# Mutating a minibinder against a bacterial cupin

Target, a bacterial cupin: MAEERRFKITDFADIPAVPCPCGMSRRAFAESSGGRISFHVVEISTDARMHYHKNHIEIYYILEGSGFLEVDGEKTAVKPGMSILIKEYCRHRSVGKLKIVNVSLPAFDPEDEWFD

Starting binder: GIADVELNADVVQSILVFARRAVEEAGPGASPEEVQRRLVELLRDNPPPEFGPDEDMDPAIRAVVRRAARRYKRAFAQYIPDRPEFLDRLLSQ

A model of the two together, with the target as the first chain:
Amino acid sequence: MAEERRFKITDFADIPAVPCPCGMSRRAFAESSGGRISFHVVEISTDARMHYHKNHIEIYYILEGSGFLEVDGEKTAVKPGMSILIKEYCRHRSVGKLKIVNVSLPAFDPEDEWFD
Amino acid sequence: GIADVELNADVVQSILVFARRAVEEAGPGASPEEVQRRLVELLRDNPPPEFGPDEDMDPAIRAVVRRAARRYKRAFAQYIPDRPEFLDRLLSQ
Repeated sequence: MAEERRFKITDFADIPAVPCPCGMSRRAFAESSGGRISFHVVEISTDARMHYHKNHIEIYYILEGSGFLEVDGEKTAVKPGMSILIKEYCRHRSVGKLKIVNVSLPAFDPEDEWFD
Repeated sequence: GIADVELNADVVQSILVFARRAVEEAGPGASPEEVQRRLVELLRDNPPPEFGPDEDMDPAIRAVVRRAARRYKRAFAQYIPDRPEFLDRLLSQ
């Protein structure tokens, strides 16, 4: 086996956008990190469904737009430059048209998405 | 081919999103067969990047969807809870 490099450089402009529940997503690093993270740039165009995860944390960083995050019963206005840590079991959803970075630790698992 | 695509999280989520959309677009009166045809159309017209070229797309898409539904049954049930007979069709193909 060839040795793996200790870094990976990705330009998200080169990553095709795919549909996700609330808009379009570009994703990287899940496989190349060995499942330790997944890194998402998400263009949110539809209000998200309230959900939570049992086995990962998430970090949102707001790149563009304005709107709200509903996080464990708190409705918080968000704007570019804000960062939000969402821990395990924390119910959350976004409202409004936003562009965000969403990092999942460990990588996003489709079986670990829960709705009340 | 498409039938043999690795089921990573991105592929699975794409199929889940399109399964939900197929239910919504087909409408409440559509048969499970009609909803399945709509799902295959959506994936053919909007293939995830992991779907390489395939000369016989529709059977291959049905095969990968069946693999995803069997492996991720709980996630599918959560995305299409209003159409359990459609999920049963996906699992039984």

All structures and binding effects described here were computed, and none was measured.

## Mutant 1

With Asp10 to Glu and Val17 to Ala, both in the binder's first helix, predicted affinity fell sharply. In the parent, the starting binder, Asp10 formed a salt bridge with target Arg27, and Val17 rested against target Pro19, Cys20 and Pro21. The mutant could not be placed reliably. Alanine may have covered that nonpolar stretch too poorly, but the two effects could not be separated.

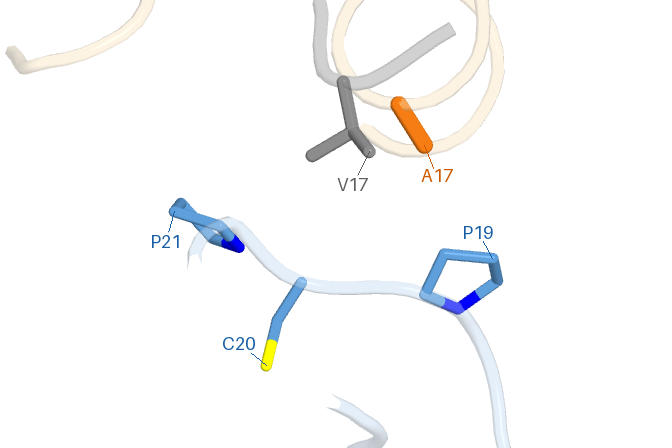
Val17 to Ala, overlaid on the parent's pose, with the old side chain gray, the new one orange, and target Pro19, Cys20 and Pro21 blue. The close-ups each come from a single predicted structure, whose polar contacts are dashed; the description keeps to bonds found in a majority of the models.

## Mutant 2

In silico, Val17 to Met lowered affinity for the target. Methionine still touched target Pro19 and Cys20 but lost Pro21, and binder Glu6 came close to the like-charged target Glu31. Compact valine probably fitted this loop better than a long, flexible side chain, and it was retained.

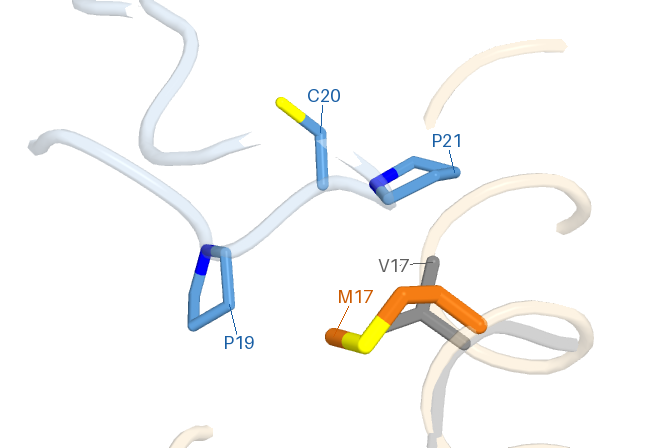
Val17 to Met beside target Pro19, Cys20 and Pro21.

## Mutant 3

The combination of Gln13 to Tyr, Pro49 to Ile, Ala75 to Tyr and Tyr79 to His was predicted to weaken binding greatly. In the parent, Gln13, Tyr79 and the Ala75 backbone hydrogen-bonded to target Arg27, Glu113 and Glu111, respectively, while Pro49, in a loop, met target Pro16 and Val18. No dependable complex emerged to show which mutation mattered, and none was kept.

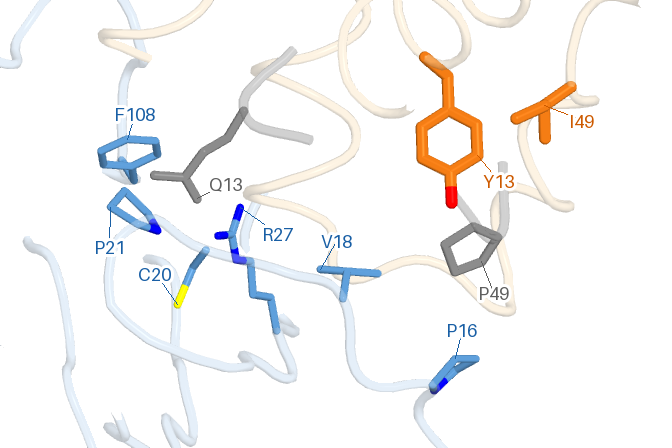
Gln13 to Tyr and Pro49 to Ile, overlaid on the parent's pose, with target Pro16, Val18, Cys20, Pro21, Arg27 and Phe108.

## Mutant 4

Modelled binding after Asp10 to Thr and Phe18 to Tyr, both in helix 1, improved. Position 10 traded its salt bridge with target Arg27 for contact with target Val18, a plausible partner for threonine's methyl group. The ring at binder position 18 stayed against target Pro19, while binder Tyr79 lost touch with target Pro21. Neither mutation could be credited alone, and both entered the new parent.

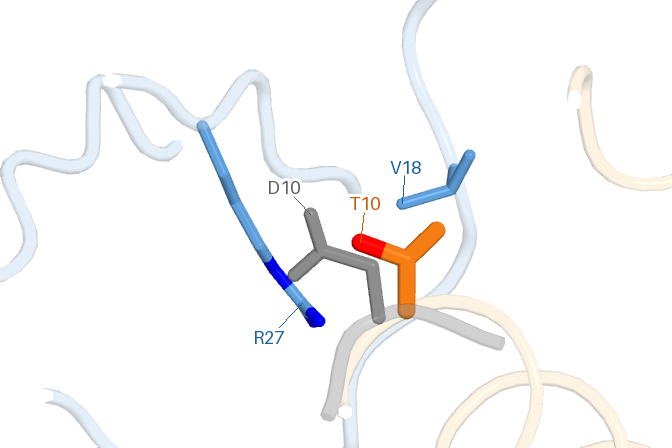
Asp10 to Thr with target Val18 and Arg27.

## Mutant 5

When the binder took on Ser14 to Thr, its predicted engagement with the target was enhanced. This helix 1 serine had only grazed target Val18 and Pro19, whereas threonine settled against Pro19. The extra methyl group probably filled space beside the proline ring. The mutant became the parent.

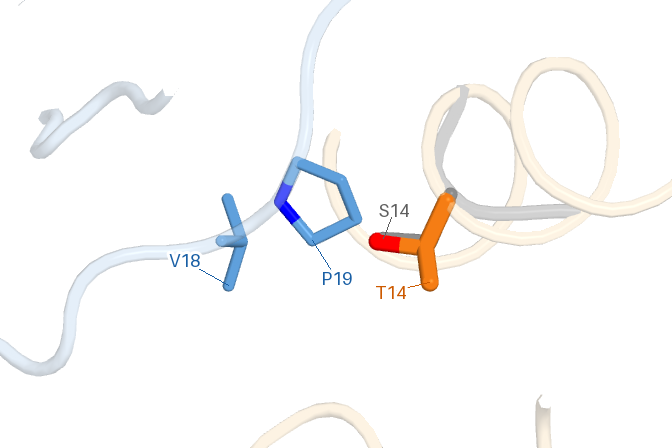
Ser14 to Thr with target Val18 and Pro19.

## Mutant 6

The Ala75 to Ile mutant's computed affinity decreased steeply. Alanine, in helix 4, had lightly brushed target Pro110 and Glu111. Isoleucine found no lasting contact, and binder Tyr79 lost both its hydrogen bond and its packing with target Glu113. In this parent, the added bulk seemingly disturbed how the helix sat, and the mutant was set aside.

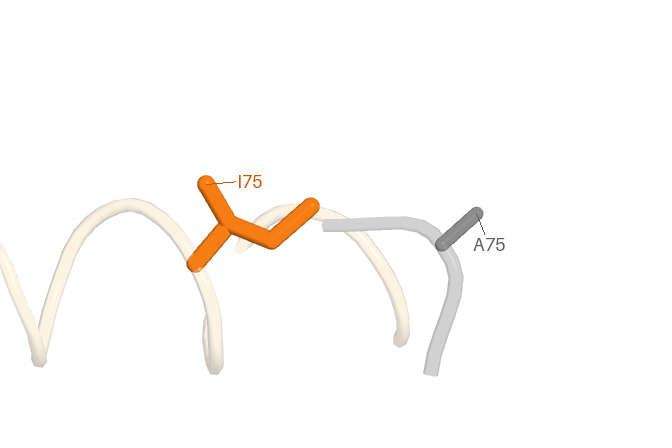
Ala75 to Ile, with the parent overlaid on the mutant's pose and no target residue near enough to draw.

## Mutant 7

With binder Tyr18 to Asp, predicted affinity dropped far below the parent's, and the binding mode became uncertain. Both phenylalanine and tyrosine here had lain against target Pro19. Aromatic rings pair well with proline, and a short, charged aspartate probably could not supply that surface. Tyrosine stayed.

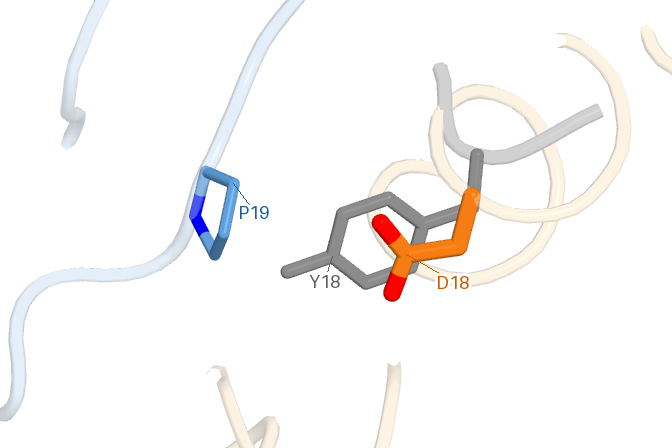
Tyr18 to Asp with target Pro19.

## Mutant 8

In silico, Tyr72 to Val with Ala75 to Glu lowered affinity severely. Tyr72, in a binder loop, had covered target Pro110 and Glu111, which Ala75 just reached. Losing the ring and adding negative charge near target Glu111 could both have hurt, but there was no trustworthy pose to check this against. The parent was kept.

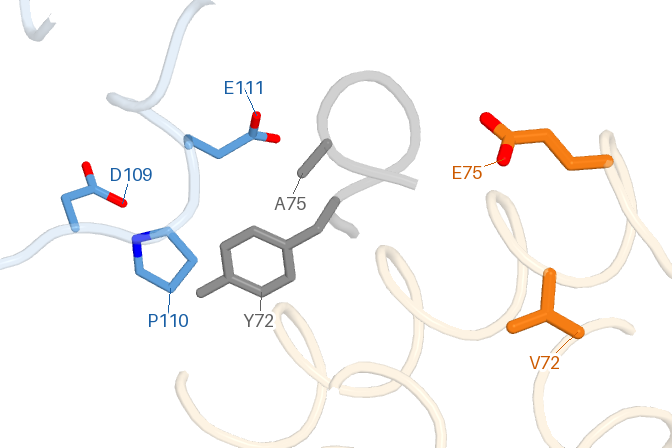
Tyr72 to Val and Ala75 to Glu, overlaid on the parent's pose, with target Asp109, Pro110 and Glu111.

## Mutant 9

Made together in the binder, Leu16 to Ala, Tyr18 to Phe, Pro49 to Ile and Arg71 to Leu greatly weakened predicted binding. The mutant had no well-defined placement and was dropped. Leu16 and Arg71 had only skimmed target Pro110 and Glu111, respectively, and phenylalanine had already served at position 18. That made the loss of Pro49 from target Pro16 and Val18 a suspect, though an unproven one.

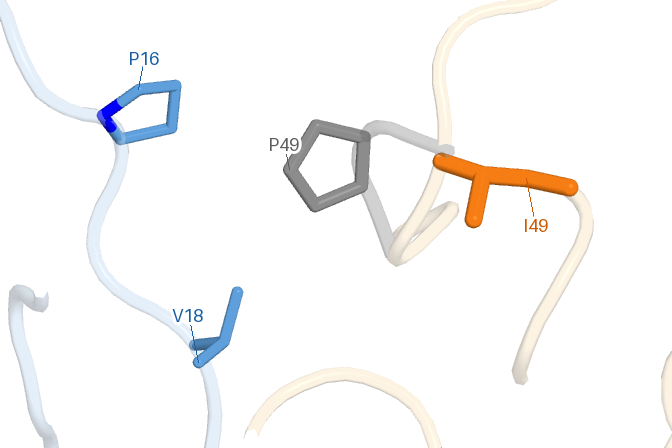
Pro49 to Ile with target Pro16 and Val18.

## Mutant 10

Modelled binding after Thr10 to Leu and Val12 to Ile deteriorated sharply. In the parent, Thr10 touched target Val18 and Val12 touched target Pro110. Enlarging both may have crowded helix 1 against the target, but the mutant's position was too uncertain for contacts to explain the result. The parent stood.

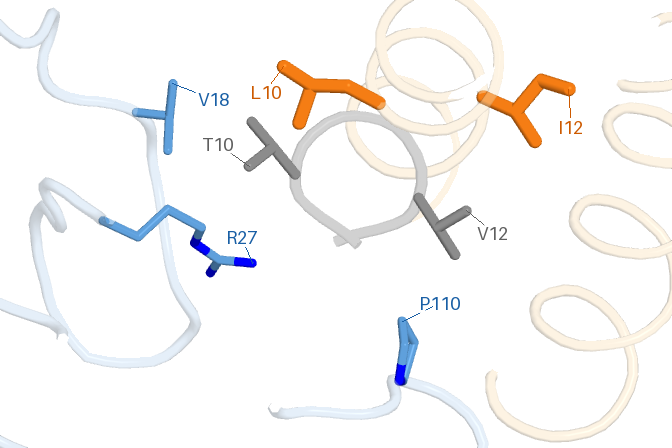
Thr10 to Leu and Val12 to Ile, overlaid on the parent's pose, with target Val18, Arg27 and Pro110.

## Mutant 11

When the binder took on Arg74 to Tyr in helix 4, its predicted engagement was badly impaired. Arginine had formed a salt bridge with target Glu111, hydrogen-bonded to the target backbone at Glu111 and Glu113, and leaned on target Trp114. Tyrosine kept only the tryptophan contact, suggesting that packing could not replace the charge and hydrogen bonds. Arginine was retained.

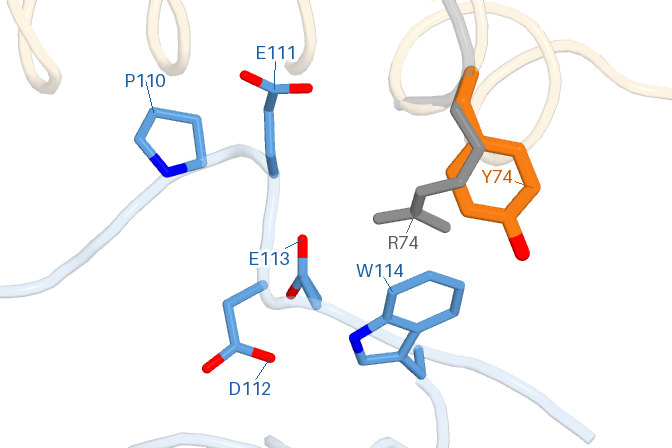
Arg74 to Tyr with target Pro110 through Trp114.

## Mutant 12

For the mutant carrying Ala9 to Tyr, Gln13 to Glu, Arg74 to Lys and Gln78 to Trp, computed affinity decreased greatly. Ala9 had sat against target Pro110, Gln13 had hydrogen-bonded to target Arg27, and Arg74 and Gln78 had both bonded to the backbone of target Glu113. Lysine keeps arginine's charge but lacks its spread of hydrogen-bond donors, and the new rings needed room. With no reliable pose, the cause remained open, and all four were discarded.

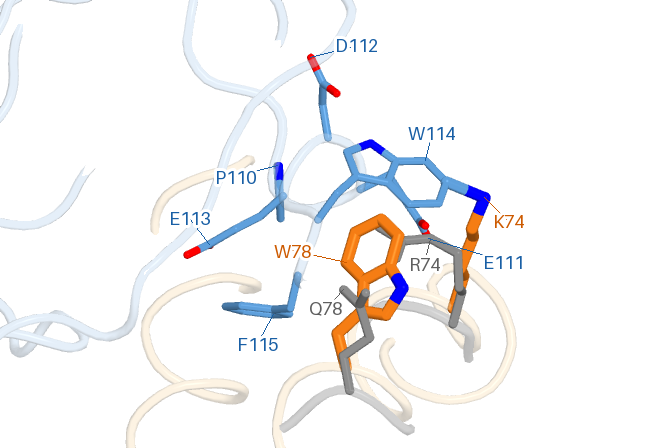
Gln78 to Trp and Arg74 to Lys with target Pro110 through Phe115.

## Mutant 13

With Pro49 to Ser and Arg74 to Gln, the binder's predicted affinity fell steeply. Serine let go of target Pro16 and Val18. Glutamine stayed against target Trp114 but lost arginine's salt bridge and backbone hydrogen bonds. A new bond from binder Gln78 to the backbone of target Phe115 apparently could not compensate, so the parent remained.

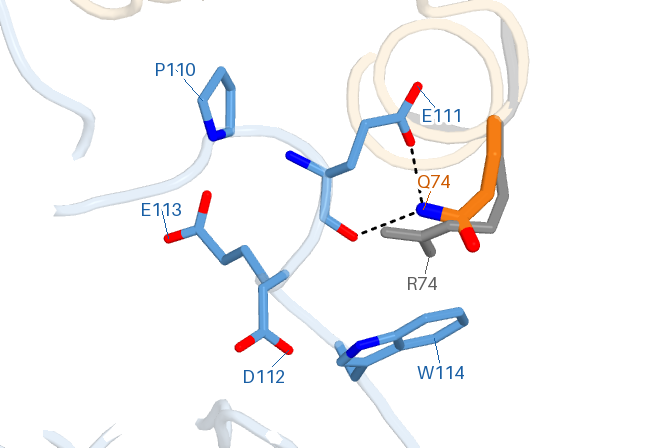
Arg74 to Gln with target Pro110 through Trp114.

## Mutant 14

In silico, Val12 to Ile, Val23 to Ala, Tyr72 to His and Ala75 to Ile together raised affinity. His72 gave up tyrosine's contact with target Pro110 but added a hydrogen bond to target Glu111. Ile75 lay along target Glu111 and Glu113, Ile12 stayed on target Pro110, and position 23 remained off the interface. Binder Thr10 also gained a hydrogen bond to target Arg27.

Ile75 had fared poorly alone, as had Ile12 alongside Leu10, so context mattered. Perhaps the smaller histidine made room for Ile75, though no mutant isolated that pairing. All four mutations passed into the new parent.

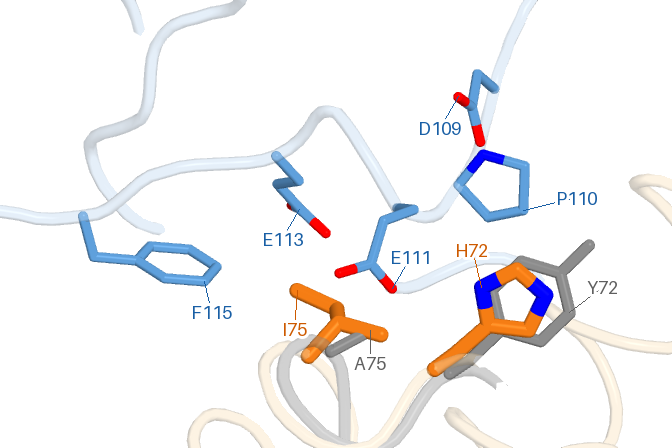
Ala75 to Ile and Tyr72 to His with target Asp109, Pro110, Glu111, Glu113 and Phe115.

## Mutant 15

The conservative mutation Asp54 to Glu in a binder loop left predicted binding about as it was. Neither side chain made lasting contact with the target, and the charge was unchanged. The mutation was not carried forward.

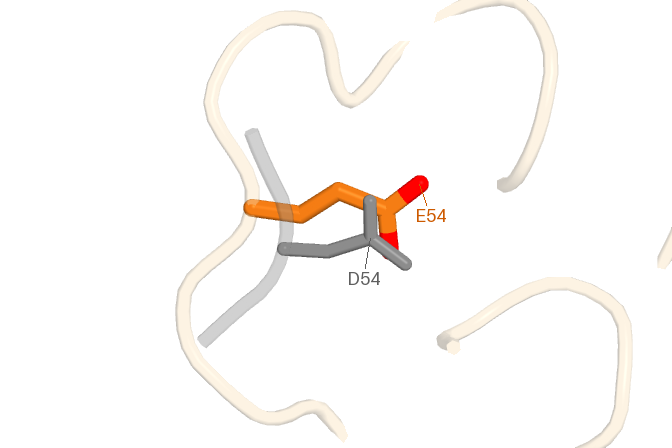
Asp54 to Glu, with no target residue near enough to draw.

## Mutant 16

Modelled binding after Asp54 to Glu and Arg89 to Tyr remained comparable. Neither the loop position nor position 89, in helix 5, engaged the target steadily before or after. Binder His72 lost its packing against target Glu111 at little apparent cost. The parent was retained.

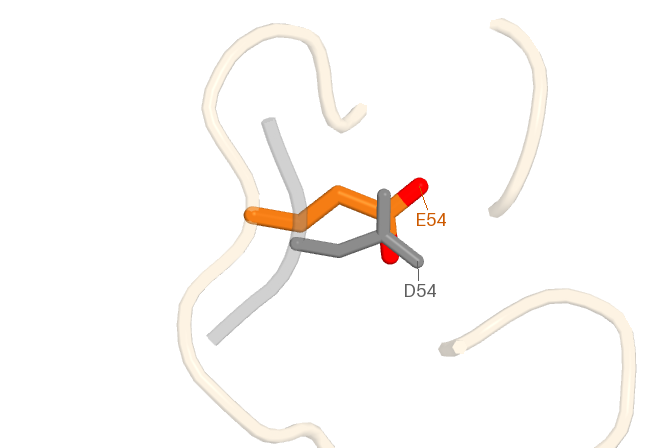
Asp54 to Glu in the double mutant, with no target residue within drawing range.

## Mutant 17

When the binder took on Thr10 to Arg, Thr14 to Ala, Ile75 to Leu and Gln78 to Asn, its predicted engagement was severely impaired. No convincing complex formed in the model, and the mutant was dropped. Arginine may have been repelled by target Arg27, Thr10's hydrogen-bond partner, while the shorter residues at 14 and 78 may have fallen short of target Pro19 and Phe115. Leucine also changed the shape facing target Glu111 and Glu113. Their separate effects were unknown.

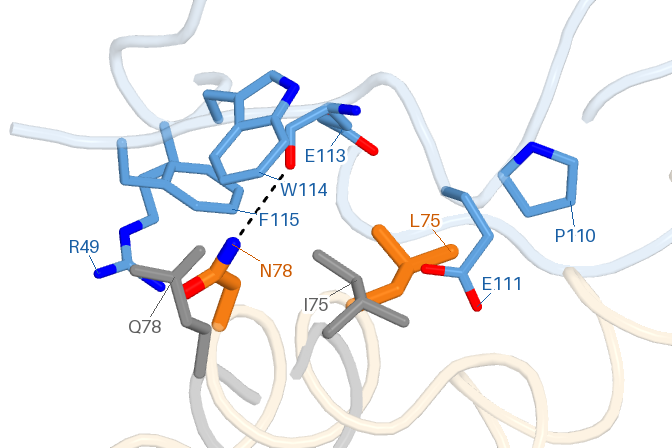
Gln78 to Asn and Ile75 to Leu with target Arg49, Pro110, Glu111, Glu113, Trp114 and Phe115.

## Mutant 18

For the mutant combining Ile12 to Val, Thr14 to Ser, Pro49 to Ser and Ile75 to Leu, computed affinity decreased sharply. Val12 and Leu75 kept their predecessors' partners. However, Ser14 hardly reached target Pro19, Ser49 lost target Pro16 and Val18, and binder Gln13 came away from target Cys20 and Pro21. Looser packing along this target loop was the likeliest explanation, and the parent was kept.

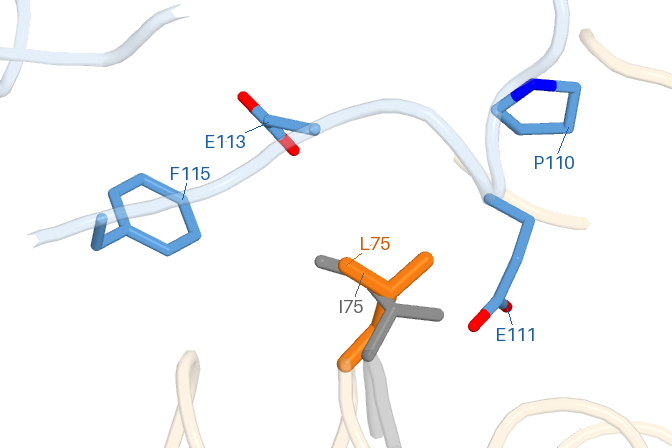
Ile75 to Leu with target Pro110, Glu111, Glu113 and Phe115.

## The best design and what the target favored

Mutant 14 was the best design, with a confidently modelled interface and predicted binding far better than the starting binder's. It carried Asp10 to Thr, Val12 to Ile, Ser14 to Thr, Phe18 to Tyr, Val23 to Ala, Tyr72 to His and Ala75 to Ile.

Final binder: GIADVELNATVIQTILVYARRAAEEAGPGASPEEVQRRLVELLRDNPPPEFGPDEDMDPAIRAVVRRAARRHKRIFAQYIPDRPEFLDRLLSQ

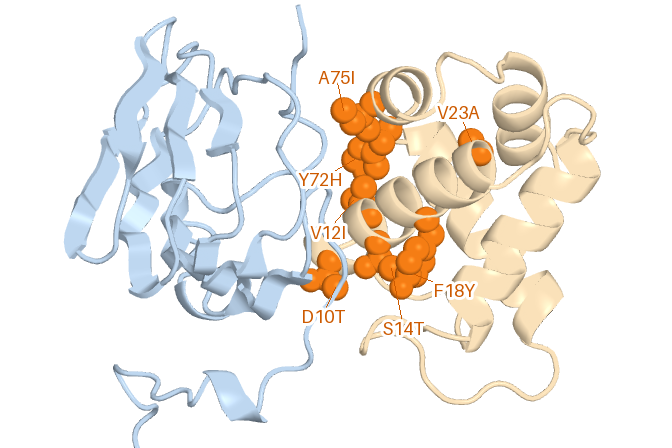
The final complex, with the target pale blue, the binder pale orange and side chains that differ from the start as orange spheres.

The predictions favored a binder that held two target loops. Along target Pro16 to Pro21, they favored close, largely nonpolar packing: threonine at binder position 14, compact valine at 17, an aromatic ring at 18 and proline at 49, although that proline was never replaced alone. Binder Thr10 and Gln13 combined packing on this loop with hydrogen bonds to target Arg27.

Along target Phe108 to Phe115, they favored hydrogen-bond donors surrounded by packing. Binder Arg74 was the best-supported example, joined by His72 at target Glu111, Tyr79 at target Glu113 and Gln78 against target Phe115. Binder Ala9 and Ile12 supplied aliphatic cover for target Pro110, while isoleucine at binder position 75 was favored only in company with other mutations.

The predictions argued against methionine at binder position 17, aspartate at 18, giving up Arg74's polar bonds, and replacing several established contacts at once. They showed nothing to gain from the mutations at 54 and 89, away from the interface.